The target is the UPF0367 protein Synpcc7942_1638.

Target sequence: MYILEISLKFTPMPVSVQRKEAEAAQAAYQQVVEALRSGQPSVLELHCEFQAEKKLAVLTSEIASVQLYEKSGGSATVKRPGFAVIGE

Starting antibody Fv, with heavy and light chains each numbered sequentially: VH: QVQLVQSGAEVKKPGASVKVSCKASGYTFTDYFIHWVRQAPGQGLEWVGWIDTEDGDSFYAQKFRGRVTMTRDTSISTAYMELSRLRSDDTAVYYCARFPDLSSKEEDLEDPWGRGTLVTVSS VL: QAVLTQPPSVSGAPGQRVTISCTGSSSNIGGGVHVHWYQQLPGTAPKLLIYENNKRPSGVPDRFSGSKSGTSASLAITGLQAEDEADYYCQSFDAKTSEKVFGGGTQLTVL

Modelled complex:
């Protein structure tokens, strides 16, 4: 399972969405990175694969950082994915 | 050597169901998703969905939701795809496959597609 | 309908170079996702030819190469041989639907 975690400016609690498949996780991460580069769209919408009713919308201008990491089953250990993250 | 061996051809009437099997060998079955792809005669490839062989979770293309069910039996390293309420336009070769895993090194990728299972739906 | 657009057919003479295009959108190829290419010889299952845009699996000759730019990808085949006569599919991922998506396929004829 992969966690896409977004930190917002002036907000102490990050927001997150989950992805089951590595390619879906990579795509969601790149979507956020491209929004940060271009400033578009002004409102970024993301869905969560594990909470089907969870929808996330953030102002692109308010994003401070984005992280993608793998969460091991039954463990607090965070795995680093082996796939490329920037420009791929 | 990595292999995916599929069940034999099926002939079905409209409204019936079909269940195709895909037995994996030569690798740790639970380490990789199994994807299902179909190809109607003379047509292109169409992705059906995937199953996570470790926990049995699945995800289906919207076109097939409500009609497709993917399962697996880890004790025999076998994945299954069942398609219900068959129509004549479900006539196709159904492949099981491993897709490239972005979290692993790809230098030793095999060719991990099954040979396909022809499902013919005719009245 | 295929989500990714490929030309239905291309042709070339032995020894020539051909290219096969694959055009998507901002929700797939343009969203920074990978493109993979498959070769399907007549009567056989598809075989992975190029993965992660431009990488070759072991056993695939270096006359096959891939590239990606913007919302499009391209497969190039140099030194064309009779055995290259096959159907070629691009495959990617659509971030809006979370689905794997294929191109419509390109039939390569070696004249």
């Amino acid at each position: 399972m992969y966690i896409l975690e977004i930190s917002l400016k002036f907000t102490p609690m990050p927001v997150s969405v989950q992805r089951k498949e590595a390619e879906a996780a990579q795509a969601a991460y790149q979507q956020v990175v491209e929004a940060l580069r271009s400033g578009q769209p002004s409102v970024l919408e993301l869905h969560c694969e594990f909470q089907a009713e969870k929808k996330l919308a953030v102002l692109t201008s308010e994003i401070a950082s984005v992280q993608l990491y793998e969460k091991s089953g039954g463990s607090a250990t965070v795995k680093r994915p082996g796939f490329a993250v920037i420009g791929e | 050597q990595v292999q995916l061996v599929q069940s034999g051809a099926e002939v079905k009437k409209p409204g019936a169901s079909v269940k195709v099997s895909c037995k994996a060998s030569g690798y740790t079955f639970t380490d990789y998703f199994i994807h299902w792809v179909r190809q109607a005669p003379g047509q292109g490839l169409e992705w059906v969905g995937w199953i996570d062989t470790e926990d049995g979770d699945s995800f289906y293309a919207q076109k097939f939701r409500g009609r497709v069910t993917m399962t697996r039996d880890t004790s025999i390293s076998t994945a299954y795809m069942e398609l219900s309420r068959l129509r004549s336009d479900d006539t196709a070769v159904y492949y099981c496959a491993r897709f490239p895993d972005l979290s692993s090194k790809e230098e030793d990728l095999e060719d991990p597609w099954g040979r396909g299972t022809l499902v013919t739906v005719s009245s | 309908q295929a989500v990714l657009t490929q030309p239905p057919s291309v042709s070339g003479a032995p020894g020539q170079r051909v290219t096969i295009s694959c055009t998507g959108s901002s929700s797939n190829i343009g969203g920074g996702v990978h493109v993979h290419w498959y070769q399907q010889l007549p009567g056989t299952a598809p075989k992975l030819l190029i993965y992660e845009n431009n990488k070759r699996p072991s056993g695939v000759p270096d006359r096959f190469s891939g590239s990606k730019s913007g919302t499009s990808a391209s497969l190039a085949i140099t030194g064309l041989q009779a055995e290259d006569e096959a159907d070629y599919y691009c495959q990617s991922f659509d971030a809006k639907t979370s689905e794997k998506v294929f191109g419509g396929g390109t039939q390569l004829t070696v004249l």

Every structure and outcome here is computed by a predictive model, not measured in an assay.

The first step is heavy F33→S + L102→R. F33 rests against the target's K20 and E21, and L102 against its A22 and E23. Predicted binding is weaker, so the starting design remains the incumbent, the best so far. The variant cannot be placed reliably, which leaves its contacts unknown. Losing hydrophobic packing is a plausible cause, though neither swap can be blamed individually.

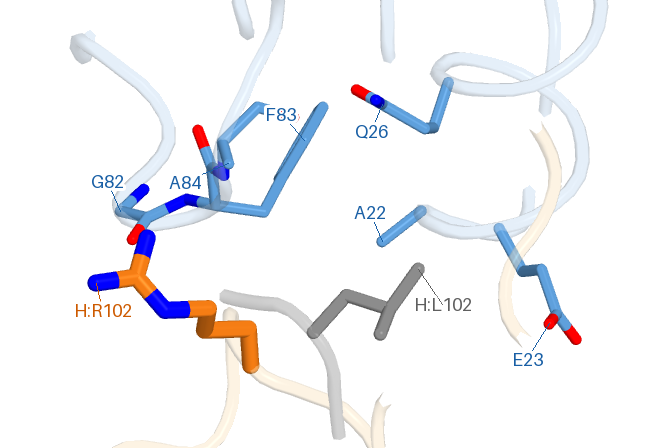
Heavy L102→R laid onto the earlier pose, with the old side chain gray, the new one orange and target residues, including A22, E23 and Q26, blue. Dashes in these pictures mark polar contacts in a single prediction; some don't hold up in repeat predictions, and the text doesn't count them.

Light K96→T replaces a CDR-L3 lysine that has no consistent contact with the target. Predicted affinity is about the same, and the swap is dropped. The pose shifts, but the threonine finds no lasting partner either.

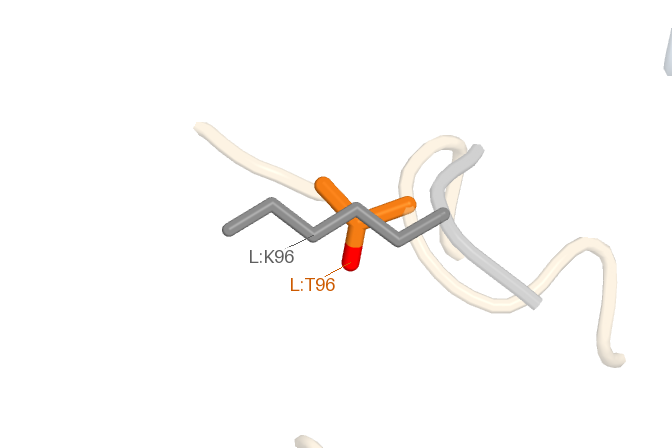
Light K96→T, with no target residue near enough to draw.

Next comes light H34→I in CDR-L1, where the histidine grazes target E23 and E88. The modelled interface holds roughly level, and the incumbent stays. In a shifted pose, isoleucine brushes target E23 and Q26, and light H36 gains a hydrogen bond to E23, apparently too little to matter.

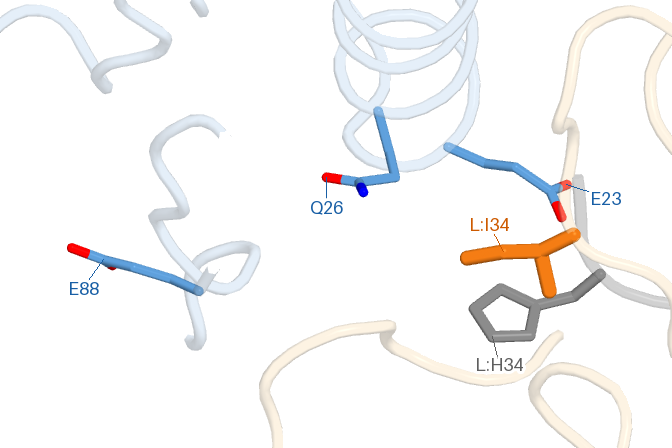
Light H34→I beside target E23, Q26 and E88.

Light F93→I changes a CDR-L3 phenylalanine lying against E23, A24 and A27 on the target's helix. The modelled interface improves, making this the incumbent. Isoleucine keeps E23 and A24 but gives up A27. Elsewhere, light H36 hydrogen-bonds to target E23, light A95 meets target Q31, and light K96 makes a backbone hydrogen bond to target H47. Removing the ring may let the surrounding loop settle closer.

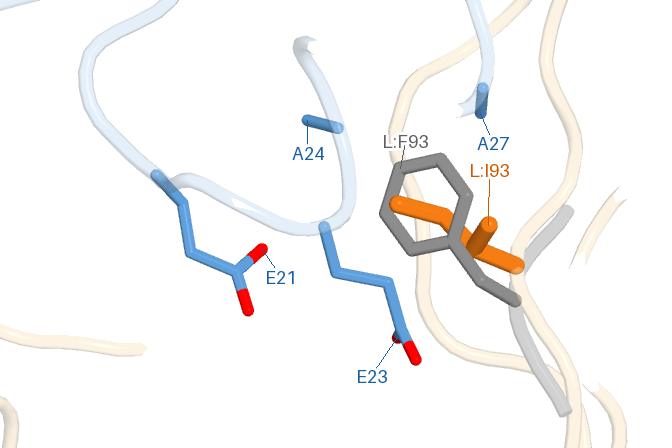
Light F93→I with target E21, E23, A24 and A27.

In light V33→F, the original CDR-L1 valine touches target A27. Predicted affinity is lower, so valine stays. Phenylalanine reaches further along the target helix, covering A27, Q30 and Q31. Broader contact is not automatically useful: bulk here may hinder the seating of neighbouring loops.

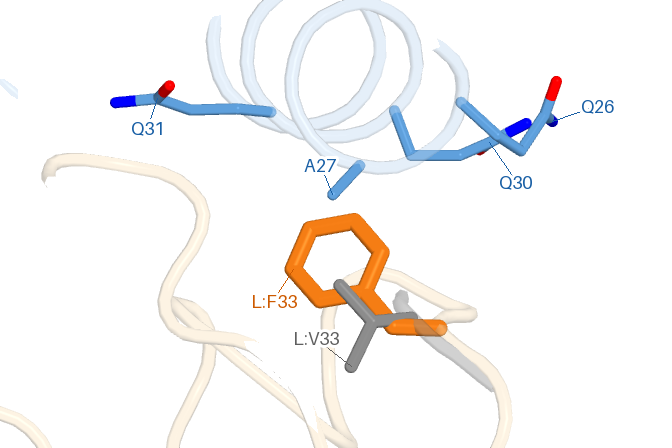
Light V33→F next to target Q26, A27, Q30 and Q31.

Heavy D101→F + light S98→Y alters both CDR3 loops. The aspartate only skims target A22, while the serine hydrogen-bonds to target R19 and E49 and sits against the latter. The modelled interface deteriorates, and the pair is discarded. Phenylalanine still hardly reaches A22. Tyrosine keeps the R19 bond and contacts target R19, A24 and H47, but loses E49. Despite gains elsewhere, light A95 leaves target A27 and light K96 loses its bond to target H47. Tyrosine may disturb CDR-L3, although the swaps are not separated.

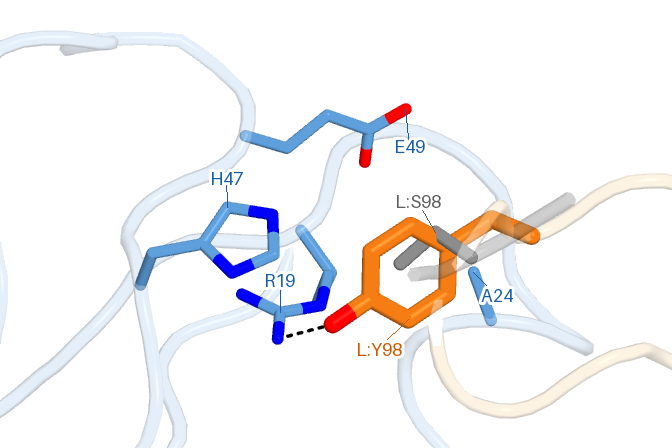
Light S98→Y among target R19, A24, H47 and E49.

Light K96→T is now tried on the incumbent carrying light I93, where the lysine's backbone bonds to target H47. Predicted binding is much stronger, and the swap is kept. Threonine pairs backbone to backbone with H47 and makes a backbone hydrogen bond to target R19. It also bonds to target Q31 and to the backbone of target E45, against which it nestles. Light A95 gains a backbone bond to R19, light S98 trades its R19 bond for packing, and light V33 loosens from target A27.

A short, branched side chain with a hydroxyl probably suits this close approach to the target's strands. The same swap made no appreciable difference on the starting design, so its benefit appears to depend on light I93.

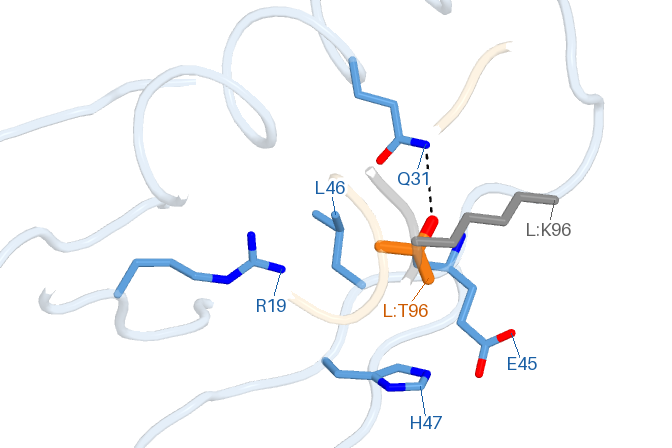
Light K96→T with target R19, Q31, E45, L46 and H47.

The next step is heavy T30→I + F59→Y. T30 in CDR-H1 has no stable target partner, and F59 in CDR-H2 leans on target E49. Predicted affinity hardly moves, and neither swap is retained. Isoleucine remains unengaged, tyrosine preserves the E49 contact, and light T97 picks up target H47. The two aromatic rings seem to do the same job.

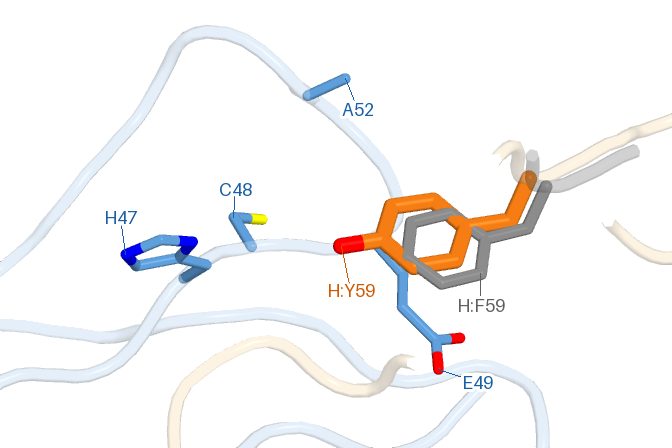
Heavy F59→Y near target H47, C48, E49 and A52.

Heavy S103→L + light S98→Q replaces a CDR-H3 serine that grazes target A22 and the CDR-L3 serine that contacts target R19 and bonds to E49. Predicted affinity is far lower, leaving the incumbent in place. Leucine reaches target Y2, A22 and Q26, and packing grows elsewhere too. Glutamine still touches R19 and E49, but its hydrogen bond goes to R19. Losing the E49 bond may be costly, though the leucine could also be responsible.

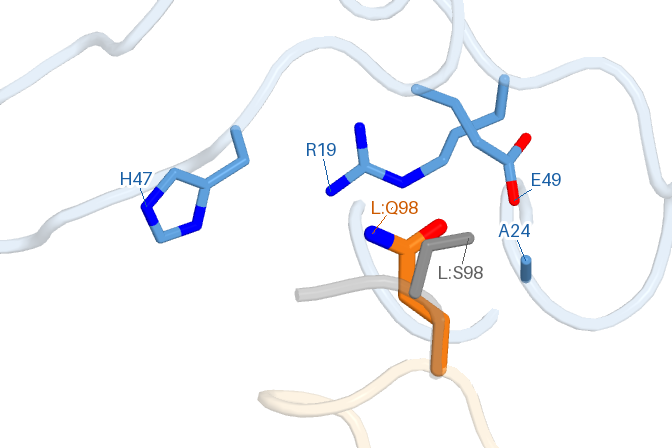
Light S98→Q with target R19, A24, H47 and E49.

In heavy S104→Y + light V33→S, the CDR-H3 serine has no persistent target contact, and the valine now only brushes target A27. Predicted affinity is higher, and both swaps join the incumbent. Neither new side chain engages the target more than its predecessor. Instead, heavy H35 and W50 gain hydrogen bonds to target E21, with W50 also pressing against it. The benefit may be indirect, but the contacts do not reveal which swap supplies it.

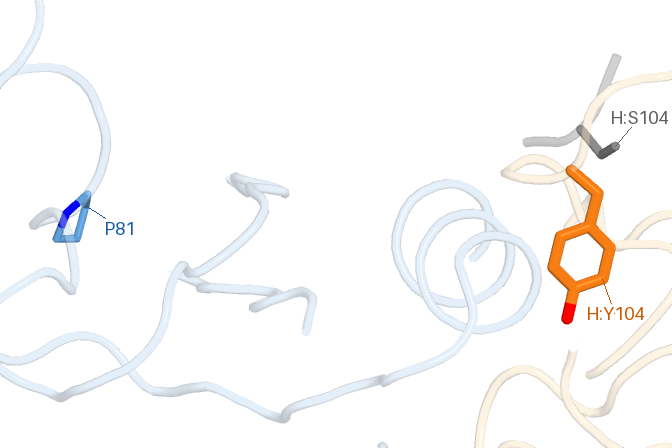
Heavy S104→Y with target P81.

Light S98→K changes only the serine that lies against target R19 and E49 and bonds to the latter. The modelled interface deteriorates sharply, so serine stays. Lysine forms a salt bridge with E49 and adds contact with target A24, but the pose shifts. Heavy H35 loses its bond to target E21, heavy D101 its bond to the target's A22 backbone, and heavy F59 its contact with E49. Accommodating the longer chain likely costs more than the charge pair returns, consistent with the tyrosine and glutamine variants.

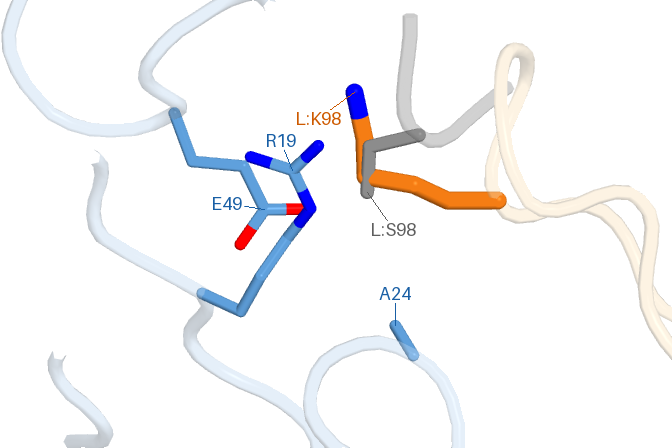
Light S98→K beside target R19, A24 and E49.

Heavy F59→W enlarges the ring resting on target E49. Predicted binding is essentially unchanged, and phenylalanine remains. Tryptophan touches both E49 and target A52, while packing against target H47 passes from light T96 to light T97. This position seems tolerant of different aromatics.

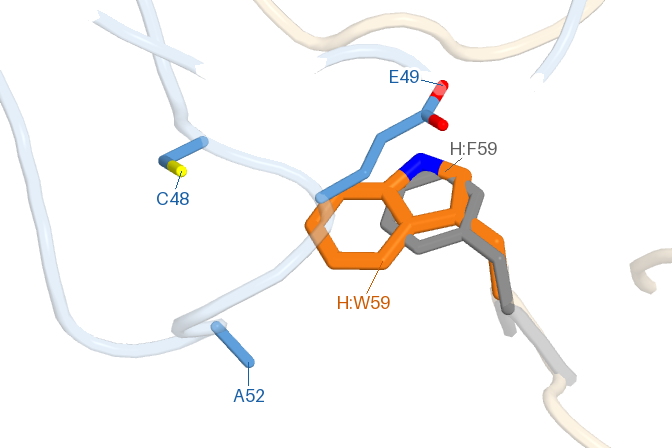
Heavy F59→W near target C48, E49 and A52.

Light A95→Y replaces a CDR-L3 alanine that sits against target A27 and Q31 and makes a backbone bond to target R19. Predicted binding is far weaker, and the incumbent stands. Tyrosine keeps the helix contacts and hydrogen-bonds to Q31, but the R19 bond disappears and the pose moves. Heavy H35 and W50 lose their bonds to target E21, and heavy F59 parts from target E49. The ring probably needs more room than this arrangement offers.

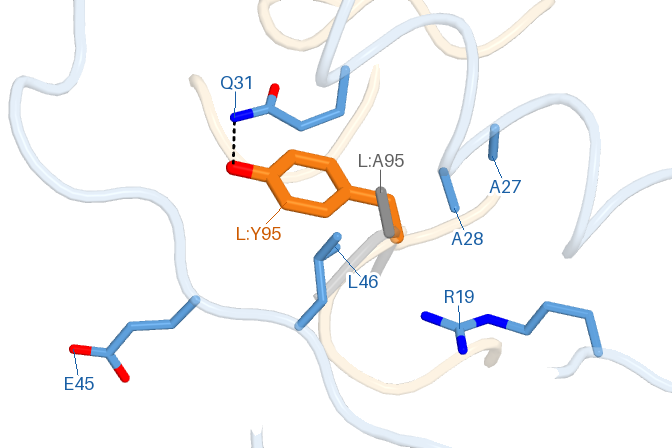
Light A95→Y amid target residues including R19, A27, A28 and Q31.

With light H34→P, the residue replaced is a histidine in faint contact with target E23. The modelled interface is about as good as before, and the swap is not kept. Proline sits more firmly against E23, and heavy D101 no longer lies close to that like charge, but heavy W50 loses its bond to target E21. These effects may cancel.

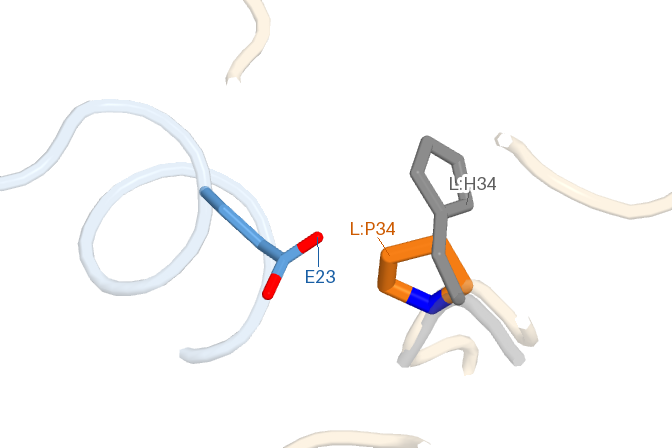
Light H34→P beside target E23.

Light I93→V shortens the side chain touching target E23 and A24. Predicted affinity stays level, so isoleucine remains. Valine holds the same partners, although heavy W50 loses its hold on target E21. Either branched aliphatic residue appears to fit.

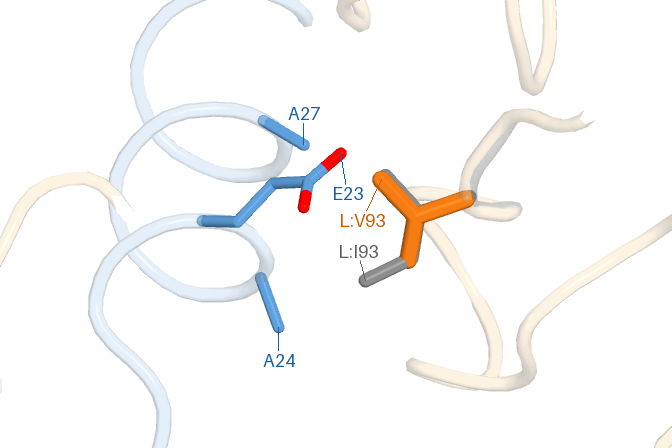
Light I93→V with target E23, A24 and A27, the old binder laid onto the new pose.

The best design overall carries heavy S104→Y and light V33→S + F93→I + K96→T. Its predicted binding is much stronger than the starting design's, and its interface is modelled with confidence.

Final sequences: VH: QVQLVQSGAEVKKPGASVKVSCKASGYTFTDYFIHWVRQAPGQGLEWVGWIDTEDGDSFYAQKFRGRVTMTRDTSISTAYMELSRLRSDDTAVYYCARFPDLSYKEEDLEDPWGRGTLVTVSS VL: QAVLTQPPSVSGAPGQRVTISCTGSSSNIGGGSHVHWYQQLPGTAPKLLIYENNKRPSGVPDRFSGSKSGTSASLAITGLQAEDEADYYCQSIDATTSEKVFGGGTQLTVL

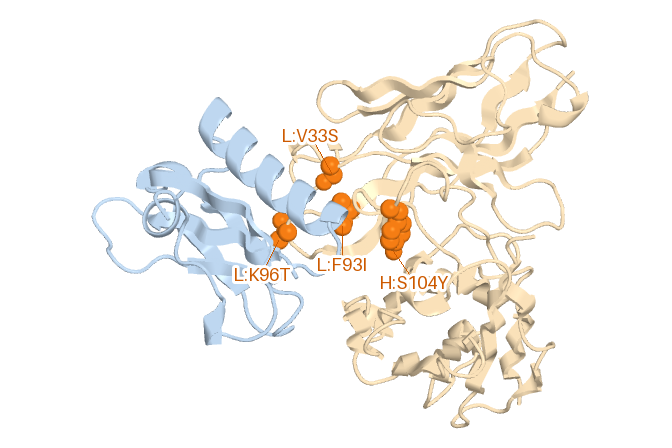
The whole final complex, with the target pale blue, the binder pale orange and side chains that differ from the start as orange spheres.

Against this target, the predictions favor a compact CDR-L3 spanning the helix and neighbouring strands. Light position 93 suits isoleucine or valine against target E23 and A24. With I93 present, threonine at light 96 gives a large gain, forming hydrogen bonds to target R19, E45 and H47. Its light-chain neighbours are best kept small: alanine at 95 against target A27 and Q31, and serine at 98 bonding to target E49.

On the heavy chain, the favored model surrounds target K20 with the acidic D52, D55 and D57 and the aromatic F33 and W50. Heavy H35 and W50 bond to target E21, which also pairs with light K100, while heavy D101 and L102 and light H36 hold the start of the target helix. None of these positions is varied alone, so their importance is inferred from contacts. Heavy 59 accepts phenylalanine, tyrosine or tryptophan, and light 34 also tolerates change.

The predictions argue against bulk at light 33, 95 and 98, and against making heavy F33 and L102 polar together. An extra local contact, even a salt bridge, appears to be a poor trade when it displaces the rest of the interface.